The target was a DUF3019 domain-containing protein from Psychrosphaera.

Target sequence: MQFTFNHAVNRLILGKLSLLLTIFTMSPANAANETLTITPDQCVALTQGQRCYVDATLTWTSPTVGNYCLYSSQQVKPLTCWQLKNSGQFSREFADDKNIIFTLKIENEAAEIATQQLKITWVHQKRGQPRMWWRIF

Starting nanobody, numbered sequentially along the chain: QVQLQESGGGLVQPGGSLRLSCAASGSIPSTYLMGWYRQAPGKQREPVAISVSETQSNYAEPVKGRFTISRDNAQNKVYLQMNSLKPEDTAVYYCWLLDGGLRLLSWGQGTQVTVSS

Predicted starting complex, target first:
């Protein structure tokens, strides 16, 4: 199961006055939220507790051109940073036995502006016992 | 109901190679998982490899670096290339198919692999 976490949720204003007010509210075109996505968002290991390997791509967007850094829960230093951008991508092989949390931040700021995770799941429980369906097999 | 048929087993000397093949009787959605497990005489079944997609595969620790799973979605096949075979790899190897929710849909009848001098 994947959960998307965003620090700010701004929506385009939609209402009965929206034809005149959406024209009049051209400013709310800047009300889009930052996004961070990962593809795939799941790594399937054979056995619970095993390292799971997956090639994954993180993609981010922002309504604002700026300096952004991408972090993972696996390390202190950022995976990479972008200068004067409002979108970016980062790809590599990830490996872990626990979910990996990814965080987008503005450079030199501590606030997390978008988060995403790579979920580790498995076919087989430890000691050769699978999930429910494998018990008969 | 998809049927799976393994082939490619046999007798090989230590250090040798074999390529197992598993053919499905019908089209396999790309979101389904295909893989291999094995069972040696008197031992519990153990997983060997899984192909999650054409770009994601995972392996059991004893075979990592020696075995490679690959997938041909167009032909509805999965392969297991087994290199640097050891006597402890001796087992019946089974192909299996899971749906995207990791539910077992089908498995084959197995193919014997024997690694012996």
């Amino acid at each position: 199961m994947q959960f998307t976490f965003n620090h700010a949720v701004n929506r385009l204003i939609l209402g009965k006055l929206s034809l005149l007010l959406t024209i009049f509210t051209m400013s709310p075109a800047n009300a889009a939220n930052e996004t961070l996505t990962i593809t795939p968002d799941q790594c399937v290991a054979l056995t619970q507790g095993q390292r799971c390997y997956v090639d994954a791509t993180l993609t981010w967007t922002s309504p604002t051109v700026g300096n952004y850094c991408l972090y993972s829960s696996q390390q202190v230093k950022p995976l990479t940073c972008w200068q004067l951008k409002n979108s970016g991508q980062f790809s590599r092989e990830f490996a872990d036995d626990k979910n990996i949390i990814f965080t987008l931040k503005i450079e030199n700021e501590a606030a997390e502006i978008a988060t995403q995770q790579l979920k580790i799941t498995w076919v087989h429980q430890k000691r050769g016992q699978p999930r429910m369906w494998w018990r008969i097999f | 109901q998809v049927q799976l048929q393994e082939s490619g087993g046999g007798l090989v000397q230590p250090g040798g190679s074999l390529r197992l093949s598993c053919a499905a009787s019908g089209s396999i959605p790309s979101t389904y998982l295909m893989g291999w497990y094995r069972q040696a005489p008197g031992k519990q079944r153990e997983p060997v490899a899984i192909s999650v997609s054409e770009t994601q595969s995972n392996y059991a620790e004893p075979v990592k670096g020696r075995f490679t799973i690959s997938r041909d979605n167009a032909q509805n096949k999965v392969y297991l290339q087994m290199n640097s075979l050891k006597p402890e790899d001796t087992a019946v190897y089974y192909c299996w198919l899971l749906d995207g929710g990791l539910r077992l849909l089908s498995w084959g009848q197995g193919t014997q692999v024997t690694v012996s001098s």

Every structure and binding effect described here came from a predictive model's assessment of the interface, and none was measured.

The first mutant changed the nanobody's leucine 33 to phenylalanine, valine 52 to aspartate and leucine 98 to tryptophan. Leu33 and Val52 had rested on the target's Val44, and Leu98 on its Val123. Predicted affinity rose, and this became the running best. In a shifted pose, Phe33, Trp98 and the nanobody's Ile50 gathered around Val44, while Asp52 only grazed the target's Pro40. The nanobody's Thr55 gained a backbone hydrogen bond with target Asp55. Fuller burial of Val44 may have helped, but no single mutation could be credited.

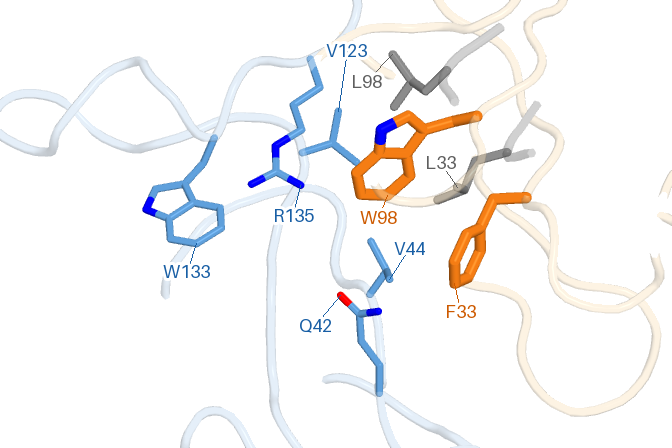
Leucine 98 to tryptophan and leucine 33 to phenylalanine near target Val44 and Val123, with old side chains gray, new ones orange and target residues blue. Each close-up shows one of several predicted models, with close polar atoms joined by dashes; the text follows the consensus of the predictions, so the two can differ.

Next came glutamine 56 to phenylalanine with leucine 104 to proline. In CDR2, Gln56 had hydrogen-bonded to the target backbone at Gln42 and Val44 and lain against Cys43 and Val54; in CDR3, Leu104 had brushed the target's Ile136 and Phe137. The pair ranked far worse, with no reliable docking. Phenylalanine cannot make glutamine's side-chain hydrogen bonds, a plausible cause, though the proline was also a suspect.

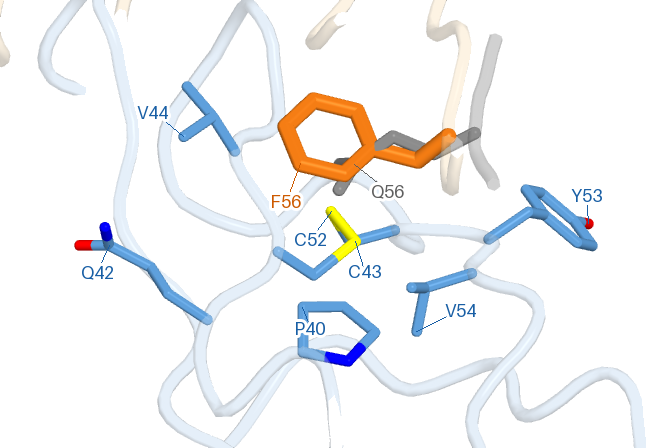
Glutamine 56 to phenylalanine beside target Gln42, Cys43, Val44 and Val54.

Threonine 55 to serine was combined with leucine 104 to phenylalanine. Thr55 had packed against target Pro40 besides bonding to Asp55, and Leu104 had only skimmed the target's C-terminus. This mutant came out behind in the prediction. Ser55 kept both interactions, and Phe104 reached the target's Val123 and Trp134. A hydrogen bond from nanobody Glu61 to target Gln50 disappeared, but the contacts offered no clear explanation.

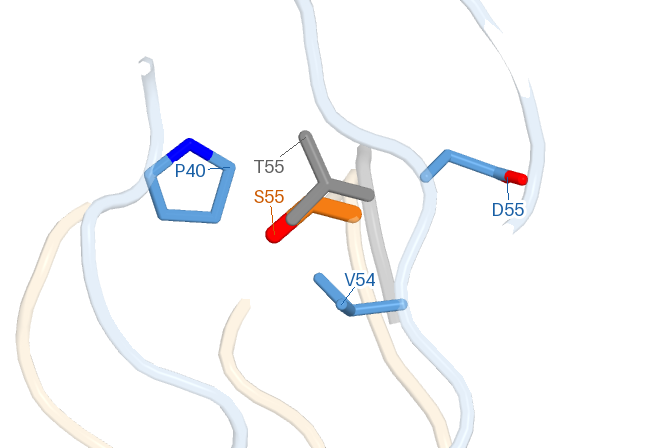
Threonine 55 to serine with target Pro40, Val54 and Asp55.

Leucine 104 to proline was then tried alone, replacing that light touch on target Ile136 and Phe137. It was predicted to be tolerated, with no real change, and the running best stood. Pro104 settled against the target's Trp133 and Phe137, and the Glu61 bond was again lost, here at no apparent cost. This pointed to Phe56 as the trouble in the earlier pair.

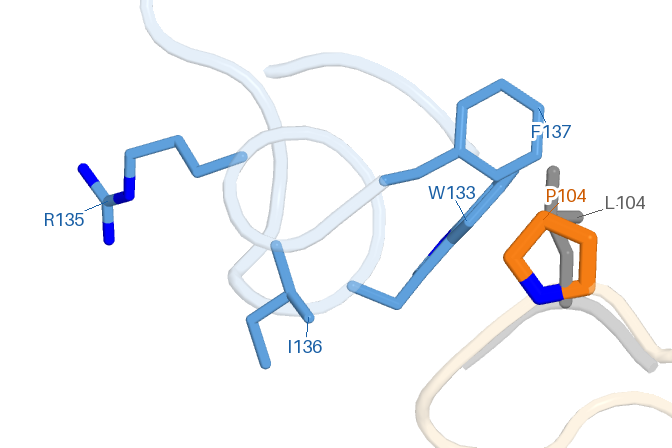
Leucine 104 to proline near target Trp133, Ile136 and Phe137.

The following mutant took proline 29 to serine in CDR1 and glutamate 54 to glutamine in CDR2. Neither old residue had a persistent contact with the target. The pair was computed to be favorable and was carried forward. The new residues made no lasting contact either, so any explanation had to be indirect, perhaps altered loop flexibility or the removal of a negative charge.

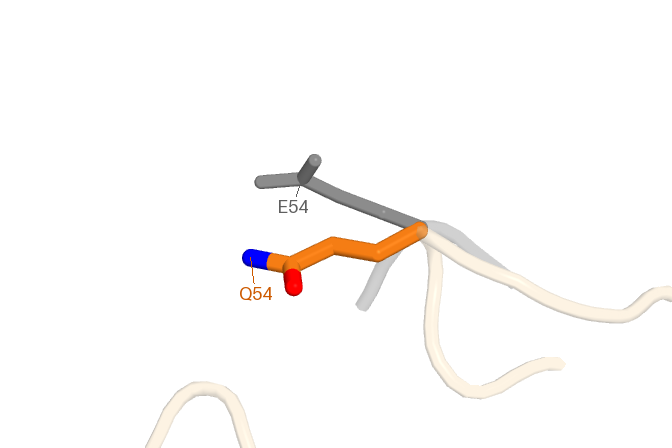
Glutamate 54 to glutamine, with no target residue close enough to be drawn.

Glutamine 56 to tyrosine replaced the amide that bonded to the backbone of target Gln42 and Val44. Predicted affinity fell sharply, and the model found no convincing pose. Tyrosine can form hydrogen bonds, but its hydroxyl sits at the end of a rigid ring and probably could not reproduce the amide's geometry.

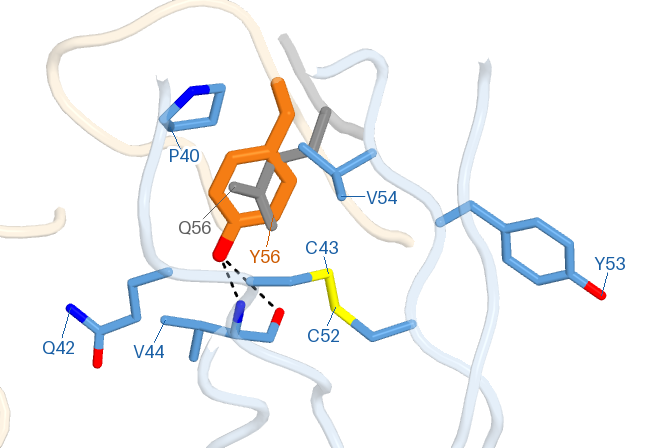
Glutamine 56 to tyrosine beside target Gln42, Cys43 and Val44.

Asparagine 58 to leucine came with tryptophan 96 to proline. Asn58 had hydrogen-bonded to the target backbone at Val44 and Tyr53, and Trp96 had leaned on target Trp134. The combination was predicted to be severely damaging and left the placement uncertain. Leucine resembles asparagine in shape but lacks its polar groups, while proline could have distorted the strand leading into CDR3; either might have sufficed.

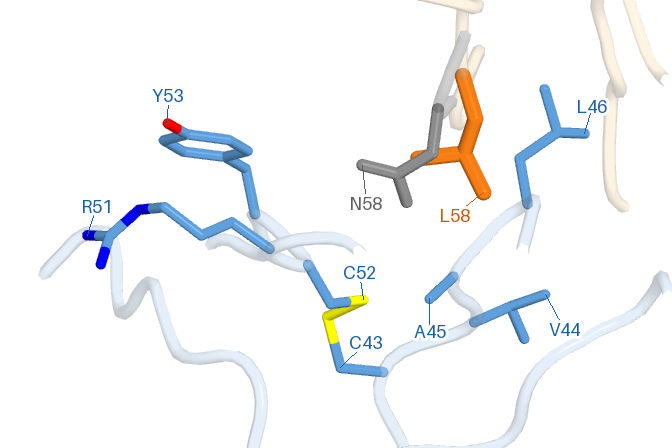
Asparagine 58 to leucine among target Val44, Cys52 and Tyr53.

Glutamine 56 to isoleucine was paired with leucine 102 to tyrosine. Gln56 had held the target strand at Gln42 and Val44, whereas Leu102 had only grazed target Trp133. The mutant came out far behind in the prediction, without a dependable complex. Loss of the amide was the likelier cause, although this pair could not establish that.

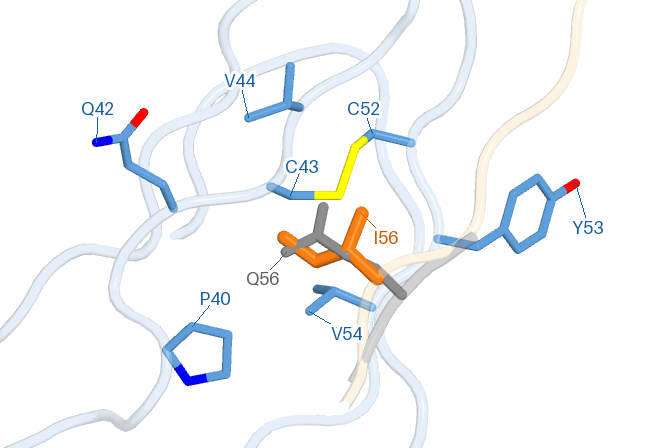
Glutamine 56 to isoleucine next to target Gln42, Val44 and Val54.

Within CDR3, glycine 100 to isoleucine and leucine 102 to isoleucine altered residues that had lightly touched target Gln42 and Trp133, respectively. Together they ranked worse. Ile100 still hardly reached Gln42, and Ile102 lay on the target's Val44 and Val123, while the nanobody's Ile50 and Trp98 lost Val44. The loop seemed to have traded one set of hydrophobic contacts for another.

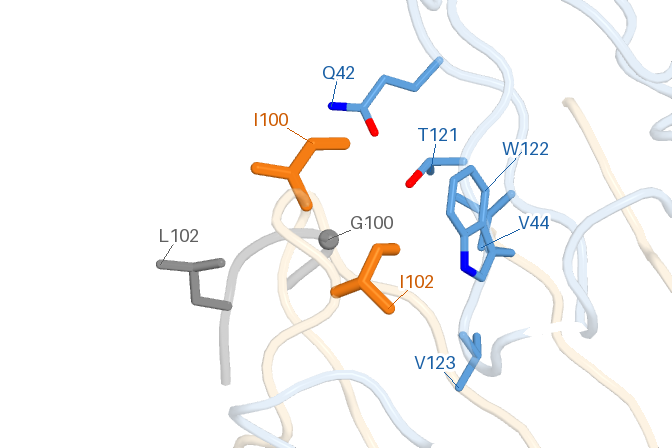
Leucine 102 to isoleucine and glycine 100 to isoleucine, with the old binder laid onto the new pose, near target Gln42, Val44 and Val123.

Glutamine 56 to isoleucine on its own again removed the side chain bonded to target Gln42 and Val44. It was computed to be highly unfavorable, and no trustworthy pose emerged. The Tyr102 mutation had therefore not been needed for the earlier collapse. A branched hydrocarbon would presumably leave the target's backbone groups without partners.

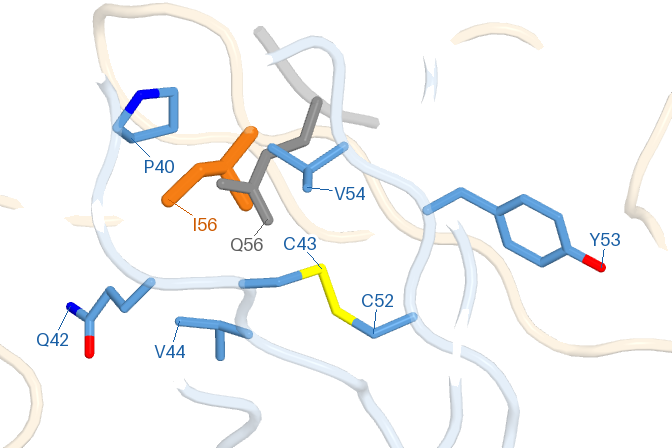
Glutamine 56 to isoleucine with target Gln42, Cys43 and Val44.

Another mutant combined threonine 55 to tryptophan, arginine 103 to tyrosine and leucine 104 to serine. Thr55 had engaged target Pro40 and Asp55, while Arg103 and Leu104 had brushed the target's Trp133 and Trp134, respectively. Predicted affinity fell. The pose shifted, with Trp55 keeping the backbone bond and spreading over target Thr39, Pro40 and Asp55. Tyr103 met target Arg131, Ser104 made no regular contact, and the nanobody's Tyr37 left Trp134. The extra aromatic packing apparently did not repay the rearrangement.

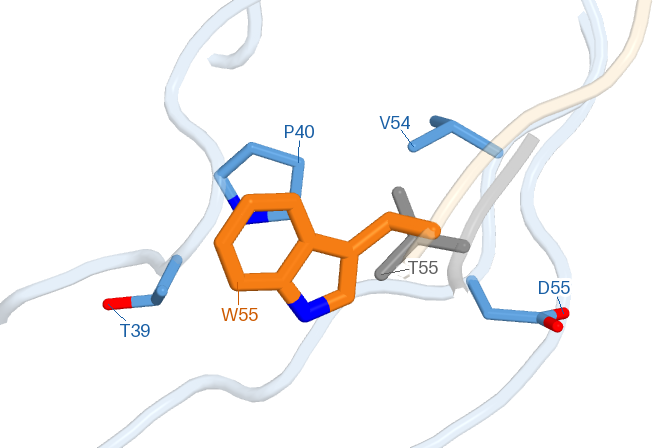
Threonine 55 to tryptophan against target Thr39, Pro40 and Asp55.

Glycine 100 to isoleucine was then made singly, at the point where CDR3 skimmed target Gln42. It ranked far worse. Ile100 had no stable contact, and nanobody Tyr37 lost target Trp134 while Trp96 picked up Val123. A bulky, β-branched residue may have forced an unhelpful loop shape. The milder loss in the earlier double mutant suggested that Ile102 had partly compensated.

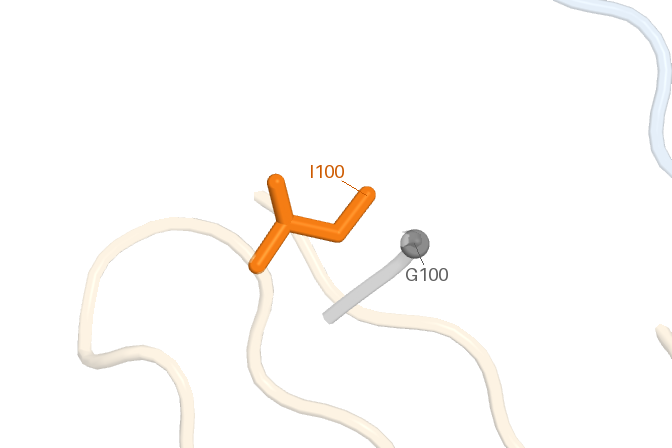
Glycine 100 to isoleucine, with the old binder laid onto the new pose and no target residue near enough to be drawn.

Glycine 100 to serine changed the same residue, with its faint contact to target Gln42. Predicted affinity rose markedly, making this the running best. Ser100 hydrogen-bonded to Gln42 through its own backbone. The nanobody's Tyr37 moved from target Trp134 to stack against and hydrogen-bond with His124, and Ile50 gained Val123, although Trp98 left Val44. Since the new bond at Ser100 came from the main chain, serine probably helped by favoring a suitable loop conformation without isoleucine's bulk.

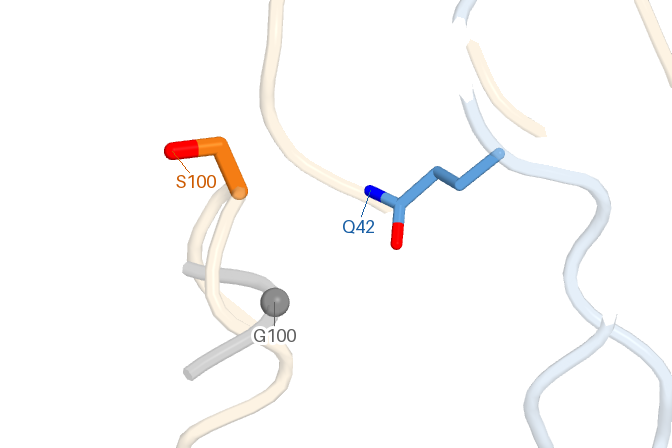
Glycine 100 to serine with target Gln42.

In CDR2, isoleucine 50 to alanine accompanied serine 57 to proline. Ile50 had bridged the target's Leu46 and Val123, and Ser57 had just reached its Tyr53. This was predicted to be very damaging, and the docking became unreliable. Alanine could have left a hydrophobic gap, and proline could have bent the backbone between the nanobody's Gln56 and Asn58; their effects were not separated.

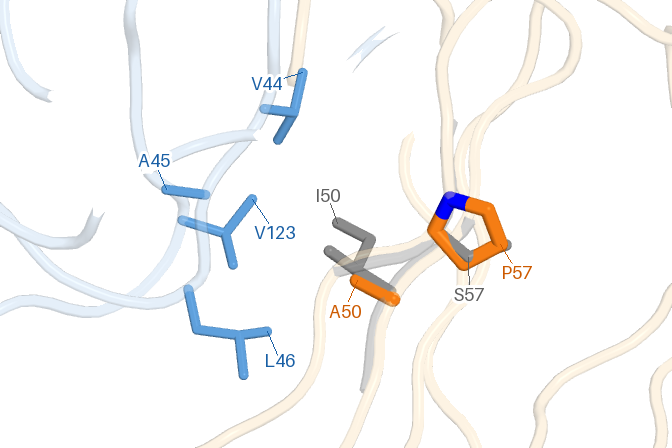
Isoleucine 50 to alanine and serine 57 to proline, laid onto the earlier design's pose, near target Val44, Leu46 and Val123.

Tyrosine 59 to lysine was tested with leucine 102 to phenylalanine. The backbone of Tyr59 had bonded to target Gln50, and Leu102 by then lay on the target's Val44 and Val123. The pair came out well behind in the prediction. Lys59 lost the bond and only brushed target Leu46, Phe102 exchanged Val44 for Thr121, and nanobody Gln56 no longer packed against Cys43. Both mutations may have loosened the grip around Val44.

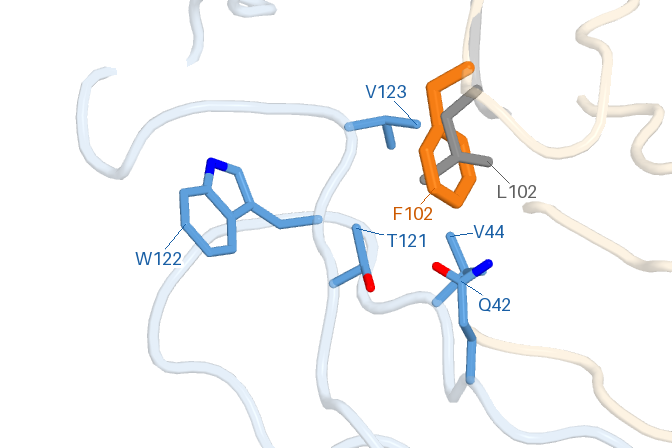
Leucine 102 to phenylalanine near target Val44, Thr121 and Val123.

Phenylalanine 33 to leucine, glutamine 56 to leucine and leucine 102 to glycine were introduced together. All three old residues had touched target Val44, with Gln56 also bonding to Gln42 and Leu102 covering Val123. The result was computed to be strongly unfavorable. In a shifted pose, Leu33 stayed on Val44, and Leu56 packed against Cys43 and Val44 without hydrogen bonds. Gly102 and Trp98 bonded to the backbone of target His124, but nanobody Tyr37 and Pro47 lost that residue. Losing the amide at 56 fitted the earlier pattern, though it could not take sole blame here.

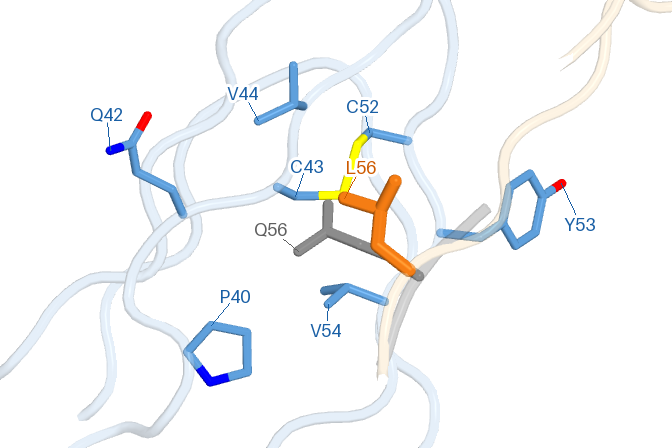
Glutamine 56 to leucine beside target Gln42, Cys43 and Val44.

The best design overall was the Ser100 mutant, which also carried Ser29, Phe33, Asp52, Gln54 and Trp98. It ranked far better than the starting nanobody and had a confidently predicted interface.

Final sequence: QVQLQESGGGLVQPGGSLRLSCAASGSISSTYFMGWYRQAPGKQREPVAISDSQTQSNYAEPVKGRFTISRDNAQNKVYLQMNSLKPEDTAVYYCWLWDSGLRLLSWGQGTQVTVSS

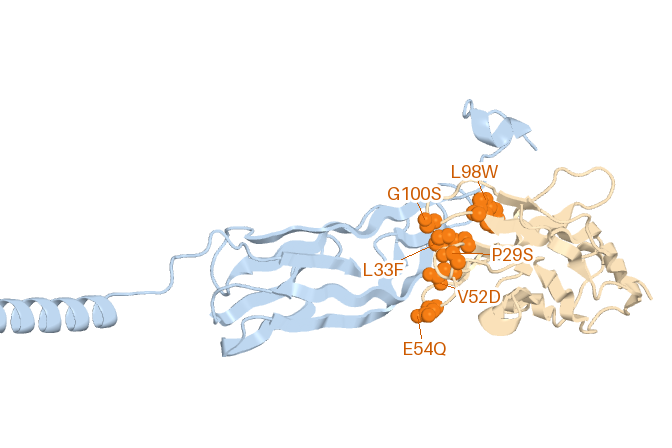
The whole final complex, with the target pale blue, the binder pale orange and side chains that differ from the start as orange spheres.

The predictions favored a binder that paired polar groups with the target's exposed backbone at Gln42, Val44 and Tyr53. Glutamine at nanobody position 56 was the clearest requirement, since every aromatic or aliphatic replacement ranked far worse, alone or in combination. Asn58 and the backbones of Thr55 and Tyr59 extended that network. Beside it, the target's Val44, Leu46 and Val123 were covered by the hydrophobic Phe33, Pro47, Ile50, Trp98 and Leu102, while Tyr37 engaged His124. The evidence for these supporting residues came from contacts and combined mutations, and so was less direct. At position 100, the model preferred a small serine and penalized isoleucine. It gave no reward for extra packing on the target's C-terminal aromatics, and it disfavored mutants that put proline at 57 or 96, although those prolines were never tested alone.